# Editing a minibinder against a MOSC domain-containing protein

The target is a MOSC domain-containing protein from unclassified Aeromicrobium.

Target sequence: MEFEIVSLLVSRVRRYEGRPSEGTAPYDIRDELVDSARVRAHKGLVGDRYFGSRFAFATMTLIAAESIEQLEREIAGDGLFPAANVPFDPALARRNLVTRGLDVDSLARTTFTLDAGRGPIRFRSMTPANPCAWMNTVYAPGAHQALRGHGGIRCEPLDDGELSVGSATITDIVPIPPEELTRRIKAAPTS

Starting binder: MKITLEIRLSDDSALFTFYDEKGNILGDFTEDFNLKSEKSLKLFAEKVKDGFEDFIDEFVKKNL

A model of the two together, with the target as the first chain:
Amino acid sequence: MEFEIVSLLVSRVRRYEGRPSEGTAPYDIRDELVDSARVRAHKGLVGDRYFGSRFAFATMTLIAAESIEQLEREIAGDGLFPAANVPFDPALARRNLVTRGLDVDSLARTTFTLDAGRGPIRFRSMTPANPCAWMNTVYAPGAHQALRGHGGIRCEPLDDGELSVGSATITDIVPIPPEELTRRIKAAPTS
Amino acid sequence: MKITLEIRLSDDSALFTFYDEKGNILGDFTEDFNLKSEKSLKLFAEKVKDGFEDFIDEFVKKNL
């Protein structure tokens, strides 16, 4: 199945910390978008703030651009809430990959393989990626609640490789057996 | 019915896991969290509330 990687975010900087009402220091998201990125198995994207996390299952994130576009239609429709940042830029969700043509939320708790033209990379997603309250500040009031179930996924790369913006394929989407999911979650590091 | 919430923290994330009395996972979610940030730590209660609300929404969908 073909889809598109619309953007890749690789950043050493965590920006959505503290009270959302206080906002972030000024920055330009375009400075953190890259055309390609190196993937290391069990570590994530080289140069990213989550690279090498003790929670290997949480080192990479994906979201569908369609989820943010639907959010905009639901919130900005008929002028109920003038949006703070219309049109809504999906990159501001600060997921590593923004995609188009892929049902990203359905990939939670599956394994799958992505190929962005540089060879296949296997992934395991053990959890969805919950939206946070910062969505209310970044997009508009109500965005946090409206994005529930549509915040994308967290995943772990299982192979080394490279991802790039542009056309990609997804193959081998396999649900993680419940017993395996339970075992892997229970084995996650404590401390 | 007894539901157990386990929260595991790392430098960069929080893992929320909800179990039934038999140890089956009823739900699991991750949130951004920074164990080294005073700002992140002061919002811990809000993170817990968000995770619980997400669990309830998923639990209701599965059981109703």
């Amino acid at each position: 199945m073909e889809f598109e990687i619309v953007s890749l975010l690789v950043s050493r900087v965590r920006r959505y910390e503290g009270r959302p009402s206080e906002g972030t220091a000024p920055y330009d998201i375009r400075d953190e978008l890259v055309d390609s990125a190196r993937v290391r198995a069990h570590k994530g994207l080289v140069g990213d703030r989550y690279f090498g996390s003790r929670f290997a299952f949480a080192t990479m994130t994906l979201i569908a651009a369609e989820s943010i576009e639907q959010l905009e239609r639901e919130i900005a429709g008929d002028g109920l809430f003038p949006a703070a940042n219309v049109p809504f830029d999906p990159a501001l969700a600060r997921r590593n990959l923004v995609t188009r043509g892929l049902d990203v939320d359905s990939l939670a708790r599956t394994t799958f393989t992505l190929d962005a033209g540089r060879g296949p990379i296997r992934f395991r997603s053990m959890t969805p990626a919950n939206p946070c309250a910062w969505m209310n500040t970044v997009y508009a009031p109500g965005a946090h609640q409206a994005l529930r179930g549509h915040g994308g996924i967290r995943c772990e790369p299982l192979d080394d490789g490279e991802l790039s913006v542009g056309s990609a394929t997804i193959t081998d989407i396999v649900p993680i057996p419940p017993e395996e999911l339970t075992r892997r979650i229970k084995a996650a590091p404590t401390s | 019915m007894k539901i157990t919430l386990e929260i595991r923290l790392s430098d960069d994330s929080a893992l929320f896991t909800f179990y039934d009395e038999k140890g089956n996972i009823l739900g699991d979610f991750t949130e951004d969290f920074n164990l080294k940030s005073e700002k992140s730590l002061k919002l811990f209660a809000e993170k817990v509330k968000d995770g619980f609300e997400d669990f309830i929404d998923e639990f209701v969908k599965k059981n109703l």

All structures and binding effects here are computed estimates, and only experiments could confirm them.

## Asparagine in place of Asp28, valine in place of Thr30

What is the predicted binding outcome of these edits to the binder's third strand?

Result: An improvement. Asn28 trades a salt bridge with target Arg109 for hydrogen bonds to Arg109 and the Met126 backbone. Val30 gives up threonine's hydrogen bonds to target Thr127 and Arg154, packing against Phe57, Ala58 and Arg154. A nonpolar group plausibly suits that patch, though neither edit is tested alone. This mutant becomes the parent sequence, the basis for further edits.

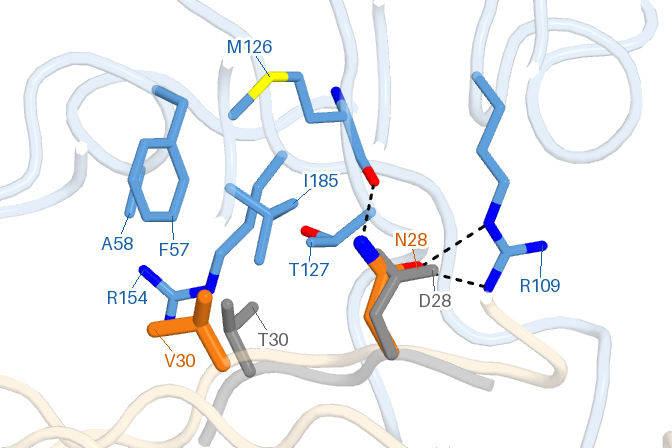
Asn28 and Val30 near target Phe57, Arg109, Met126 and Arg154, with old side chains gray, new ones orange and target residues blue. The close-ups each come from a single predicted structure, whose polar contacts are dashed; the discussion ignores those that don't recur across predictions.

## Glutamine in place of Ser13

Is this second-strand edit expected to increase the binder's affinity?

Result: Yes, an increase is expected. Like serine, glutamine rests against target Phe55, but its longer reach adds a hydrogen bond to Ser53, which may help even though binder Asp12 loses its own. The edit is kept.

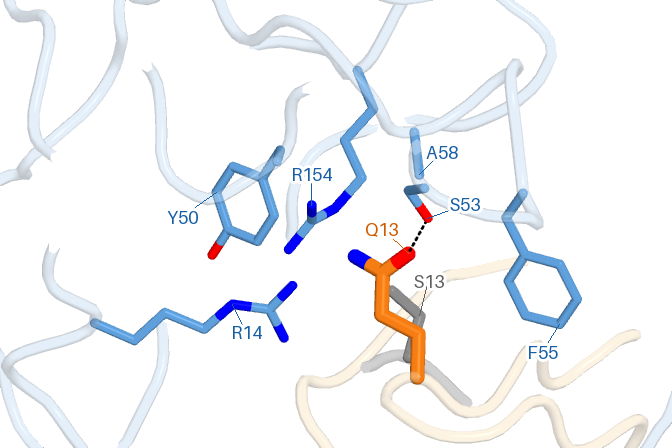
Glutamine in place of Ser13, near target Ser53 and Phe55.

## Aspartate in place of Gly27

Does this third-strand edit improve predicted binding?

Result: No, it is roughly neutral. Glycine only grazes target Arg109, while aspartate forms a salt bridge with it. Polar contacts lost elsewhere, including binder Glu53's with target Arg148, may offset the gain. Gly27 stays.

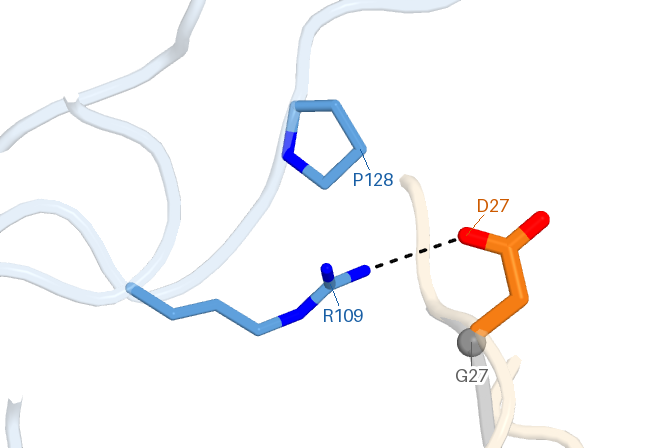
Aspartate in place of Gly27, near target Arg109 and Pro128.

## Phenylalanine in place of Leu64

How does editing the binder's last residue alter modelled recognition of the target?

Result: Recognition is essentially unchanged. Neither side chain makes lasting contact with the target, so the ring has no evident partner. Leu64 stays.

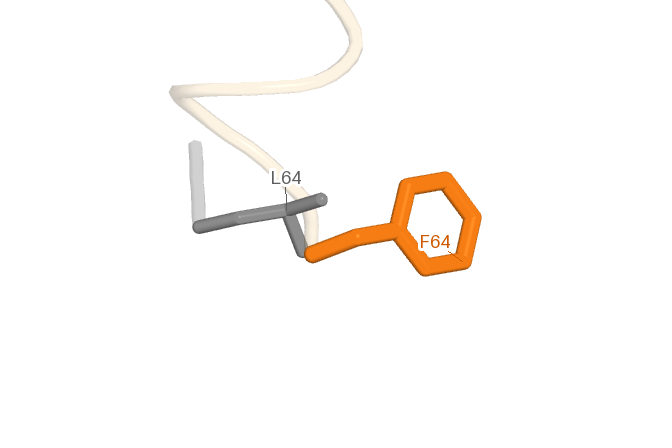
Phenylalanine in place of Leu64, with no target residue close enough to draw.

## Phenylalanine in place of Leu9

What is the predicted binding outcome of this first-strand edit?

Result: No meaningful shift. Both residues hydrogen-bond to target Ser191 backbone to backbone, which requires no particular side chain. The edit is dropped.

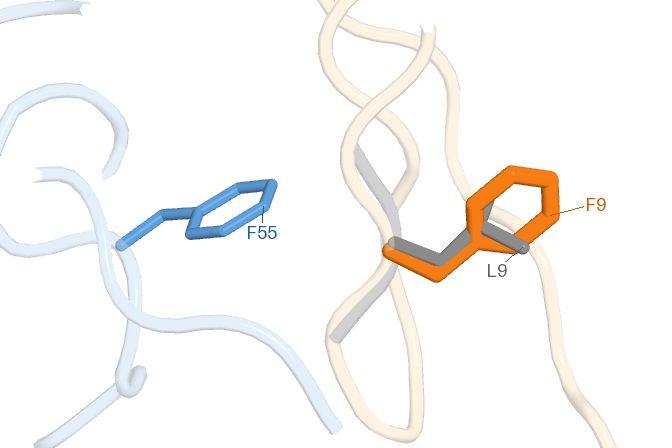
Phenylalanine in place of Leu9, near target Phe55.

## Tyrosine in place of Gln13, proline in place of Leu43, glycine in place of Asp57

Are these edits, one in the second strand and two in the helix, expected to increase affinity?

Result: No; a large decrease is expected. Tyr13 loses the hydrogen bond to target Ser53, although it packs more widely and bonds to Ala58's backbone. Pro43 keeps contact with target Gly18 but loses Arg19. Gly57 forfeits a hydrogen bond to target Gln145 and a salt bridge with Arg148. Proline and glycine both tend to destabilise helices, a plausible cause, but no edit is isolated. All are discarded.

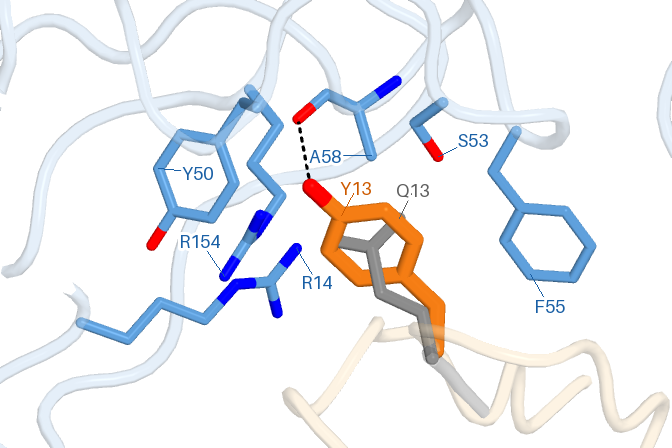
Tyrosine in place of Gln13, near target Tyr50, Ser53, Phe55 and Ala58.

## Asparagine in place of Leu15, asparagine in place of Asp54, aspartate in place of Glu58

Does this mutant, also edited in the second strand and helix, improve predicted binding?

Result: No, it makes binding worse. Asn15 loses target Ile185 and sets a polar amide against Phe55 and Phe57, probably a poor substitute for leucine. Asn54 swaps a salt bridge with target Arg148 for a hydrogen bond and stops bonding to Asn130. Binder position 58 has no stable contact either way. The edits' shares cannot be separated, and the parent sequence stands.

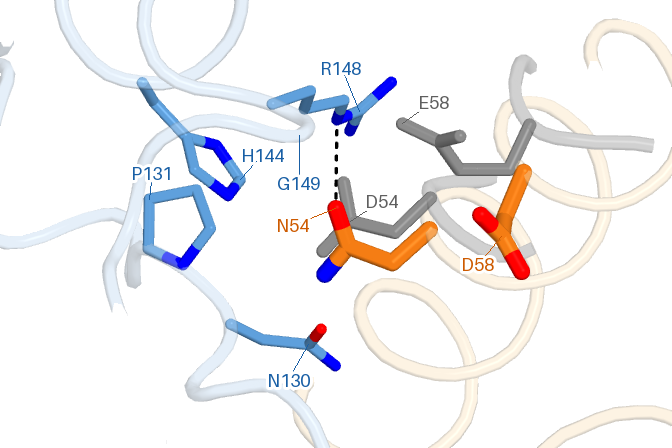
Asn54 and Asp58 in place of Asp54 and Glu58, with target Asn130 and Arg148.

## Valine in place of Ser10, tryptophan in place of Tyr19, valine in place of Ile25

How do these edits alter modelled recognition?

Result: Recognition improves. In the first strand, Ser10 touches only target Phe55, whereas Val10 also meets Arg54, Pro189, Thr190 and Ser191. In the second, Trp19 keeps tyrosine's contact with target Lys186 and adds Ile185. Loop residue Val25 retains target Leu181, Thr182 and Ile185, gaining a backbone hydrogen bond to Thr182. Broader nonpolar packing may explain the joint gain. All three join the parent sequence.

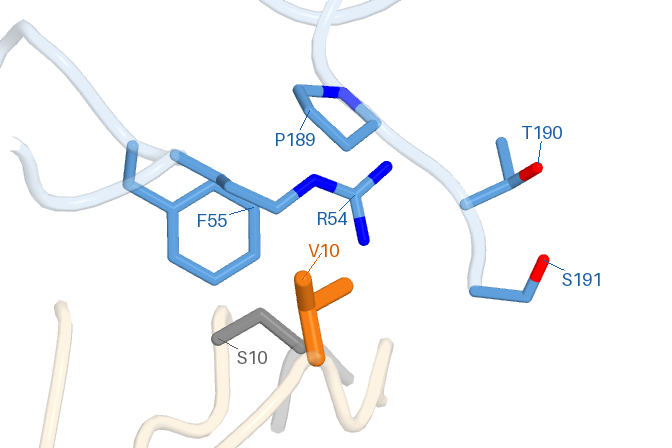
Valine in place of Ser10, near target Arg54, Phe55, Pro189, Thr190 and Ser191.

## Glutamate in place of Asp54

What is the predicted binding outcome of lengthening this acidic helix residue?

Result: No meaningful shift. Aspartate's hydrogen bond to target Asn130 and salt bridge with Arg148 give way to packing against both and a hydrogen bond to Gly149's backbone, apparently an even trade. Asp54 stays.

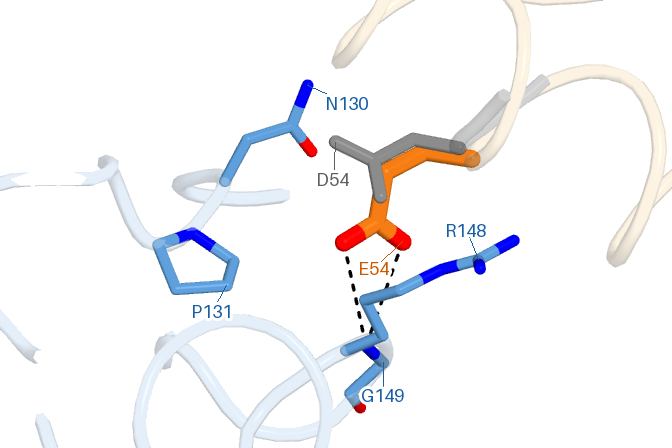
Glutamate in place of Asp54, near target Asn130, Arg148 and Gly149.

## Tyrosine in place of Asp50

Is this helix edit expected to increase affinity?

Result: No; no real change is expected. Aspartate only brushes target His144 and Arg148, while tyrosine lies against both, plus Asn130 and Pro131. Binder Asp54 meanwhile loses its salt bridge with Arg148, perhaps cancelling the benefit. The edit is dropped.

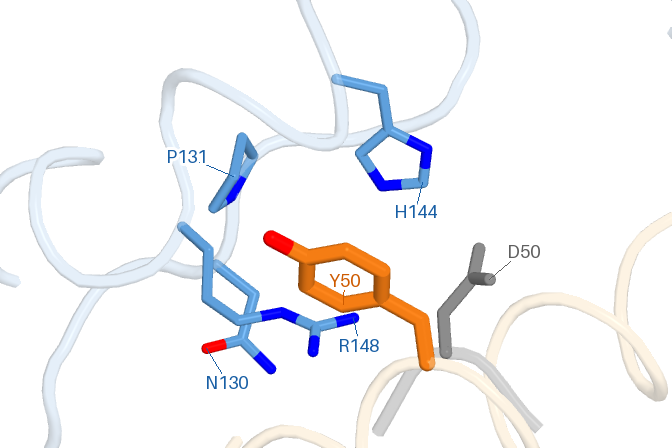
Tyrosine in place of Asp50, near target Asn130, Pro131, His144 and Arg148.

## Phenylalanine in place of Asp50

Does this ring at the same position improve predicted binding?

Result: Yes. Phenylalanine meets the same target residues as tyrosine, adding Gln145 and a backbone hydrogen bond to Arg148, and binder Asp54 keeps its salt bridge. The comparison suggests that the site suits a ring but accommodates tyrosine's hydroxyl less well. Phe50 is carried forward.

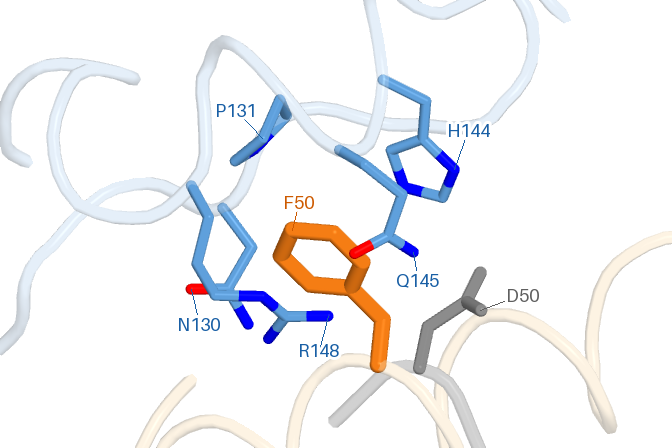
Phenylalanine in place of Asp50, near target Asn130, Pro131, His144, Gln145 and Arg148.

## Valine in place of Gly27

How does this third-strand edit alter modelled recognition?

Result: Recognition worsens. Valine, like glycine, hardly reaches target Arg109, while nearby binder Gly23 and Val25 lose backbone hydrogen bonds to target Lys186 and Thr182. Its branched side chain may shift that loop without the compensating salt bridge that aspartate makes. Gly27 stays.

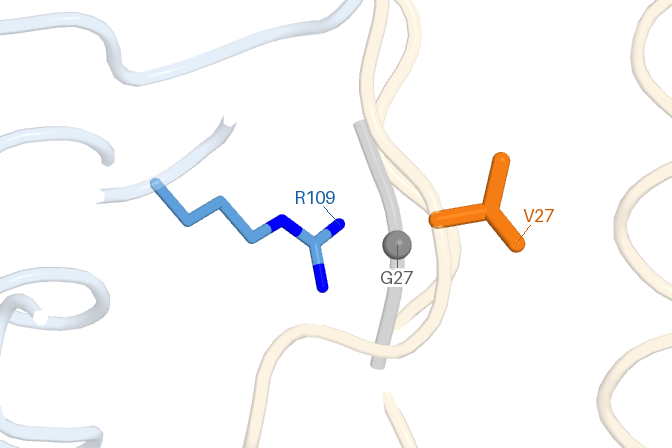
Valine in place of Gly27, near target Arg109.

## Methionine in place of Lys42

What is the predicted binding outcome of this helix edit?

Result: No meaningful shift. Methionine keeps lysine's packing against target Arg19 and removes a pairing of like charges, but that repulsion seems to cost little. Lys42 stays.

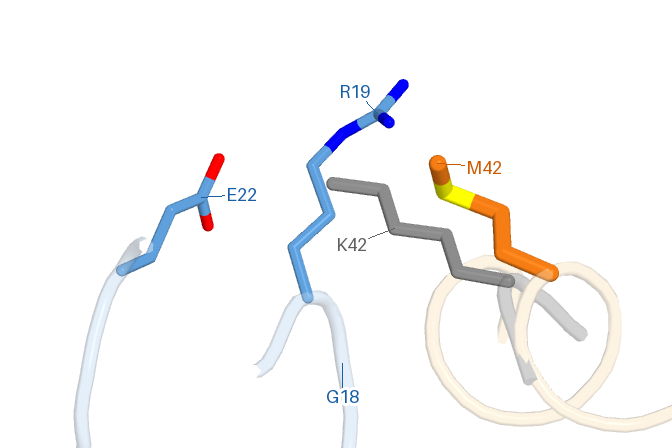
Methionine in place of Lys42, near target Gly18, Arg19 and Glu22.

## Valine in place of Phe16

Is this second-strand edit expected to increase affinity?

Result: Yes, an increase is expected. Neither residue steadily touches the target, so direct contacts do not explain it. Binder Leu43 and Lys47 newly meet target Trp134 and Cys132, respectively, suggesting that the smaller side chain lets the helix settle differently. Val16 joins the parent sequence.

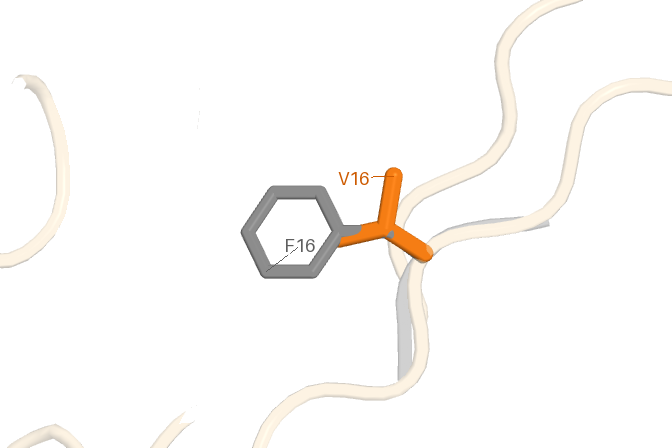
Valine in place of Phe16, with no target residue close enough to draw.

## Isoleucine in place of Asp54

Does this helix edit improve predicted binding?

Result: No, it is roughly neutral. Isoleucine still packs against target Arg148 but cannot form aspartate's salt bridge. Binder Asp57 gains one instead, which may compensate. Asp54 stays.

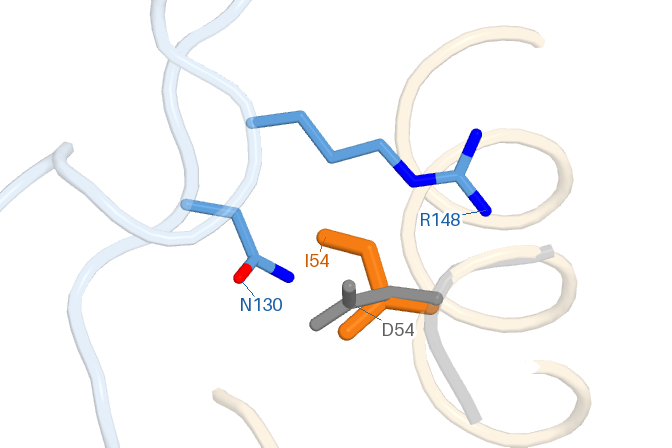
Isoleucine in place of Asp54, near target Asn130 and Arg148.

## The final design

The best design is the mutant that introduces Val16. It is predicted to bind far better than the starting binder, with a confidently modelled interface.

Final binder: MKITLEIRLVDDQALVTFWDEKGNVLGNFVEDFNLKSEKSLKLFAEKVKFGFEDFIDEFVKKNL

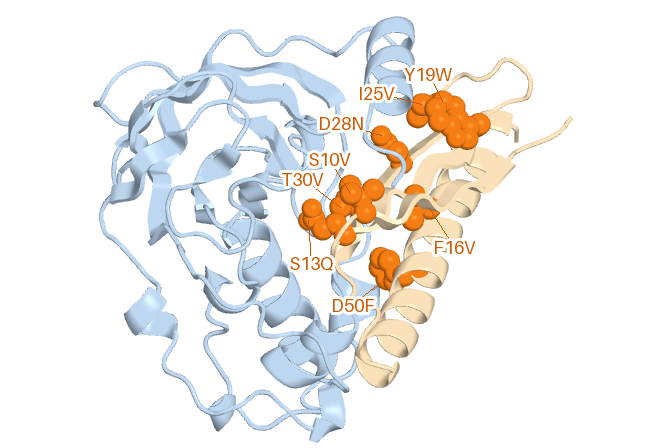
The final complex, with the target pale blue, the binder pale orange and side chains that differ from the start as orange spheres.

## What this target wants from a binder

The predictions favor nonpolar strand residues, Val10, Leu15 and Val30, against the patch around target Phe55 and Phe57, with Trp19 and Val25 covering target Ile185 and its neighbours. These choices are tested only in combination. Single edits support phenylalanine at binder position 50, against target Pro131, His144 and Arg148, glutamine at 13, reaching target Ser53, and valine at 16, away from the interface.

Polar contacts complete the modelled interface. Binder Arg8 bonds to the target backbone, Asn28 to Arg109 and Met126, and Asp32 to Arg14 and Tyr50. Binder Glu53 and Asp54 pair with target Arg148, though position 54 also tolerates glutamate or isoleucine.

The predictions argue against valine at binder position 27 and, less certainly, against a polar residue at 15 or proline and glycine within the helix. They show no net benefit from aspartate at 27, methionine at 42, tyrosine at 50, or phenylalanine at 9 or 64.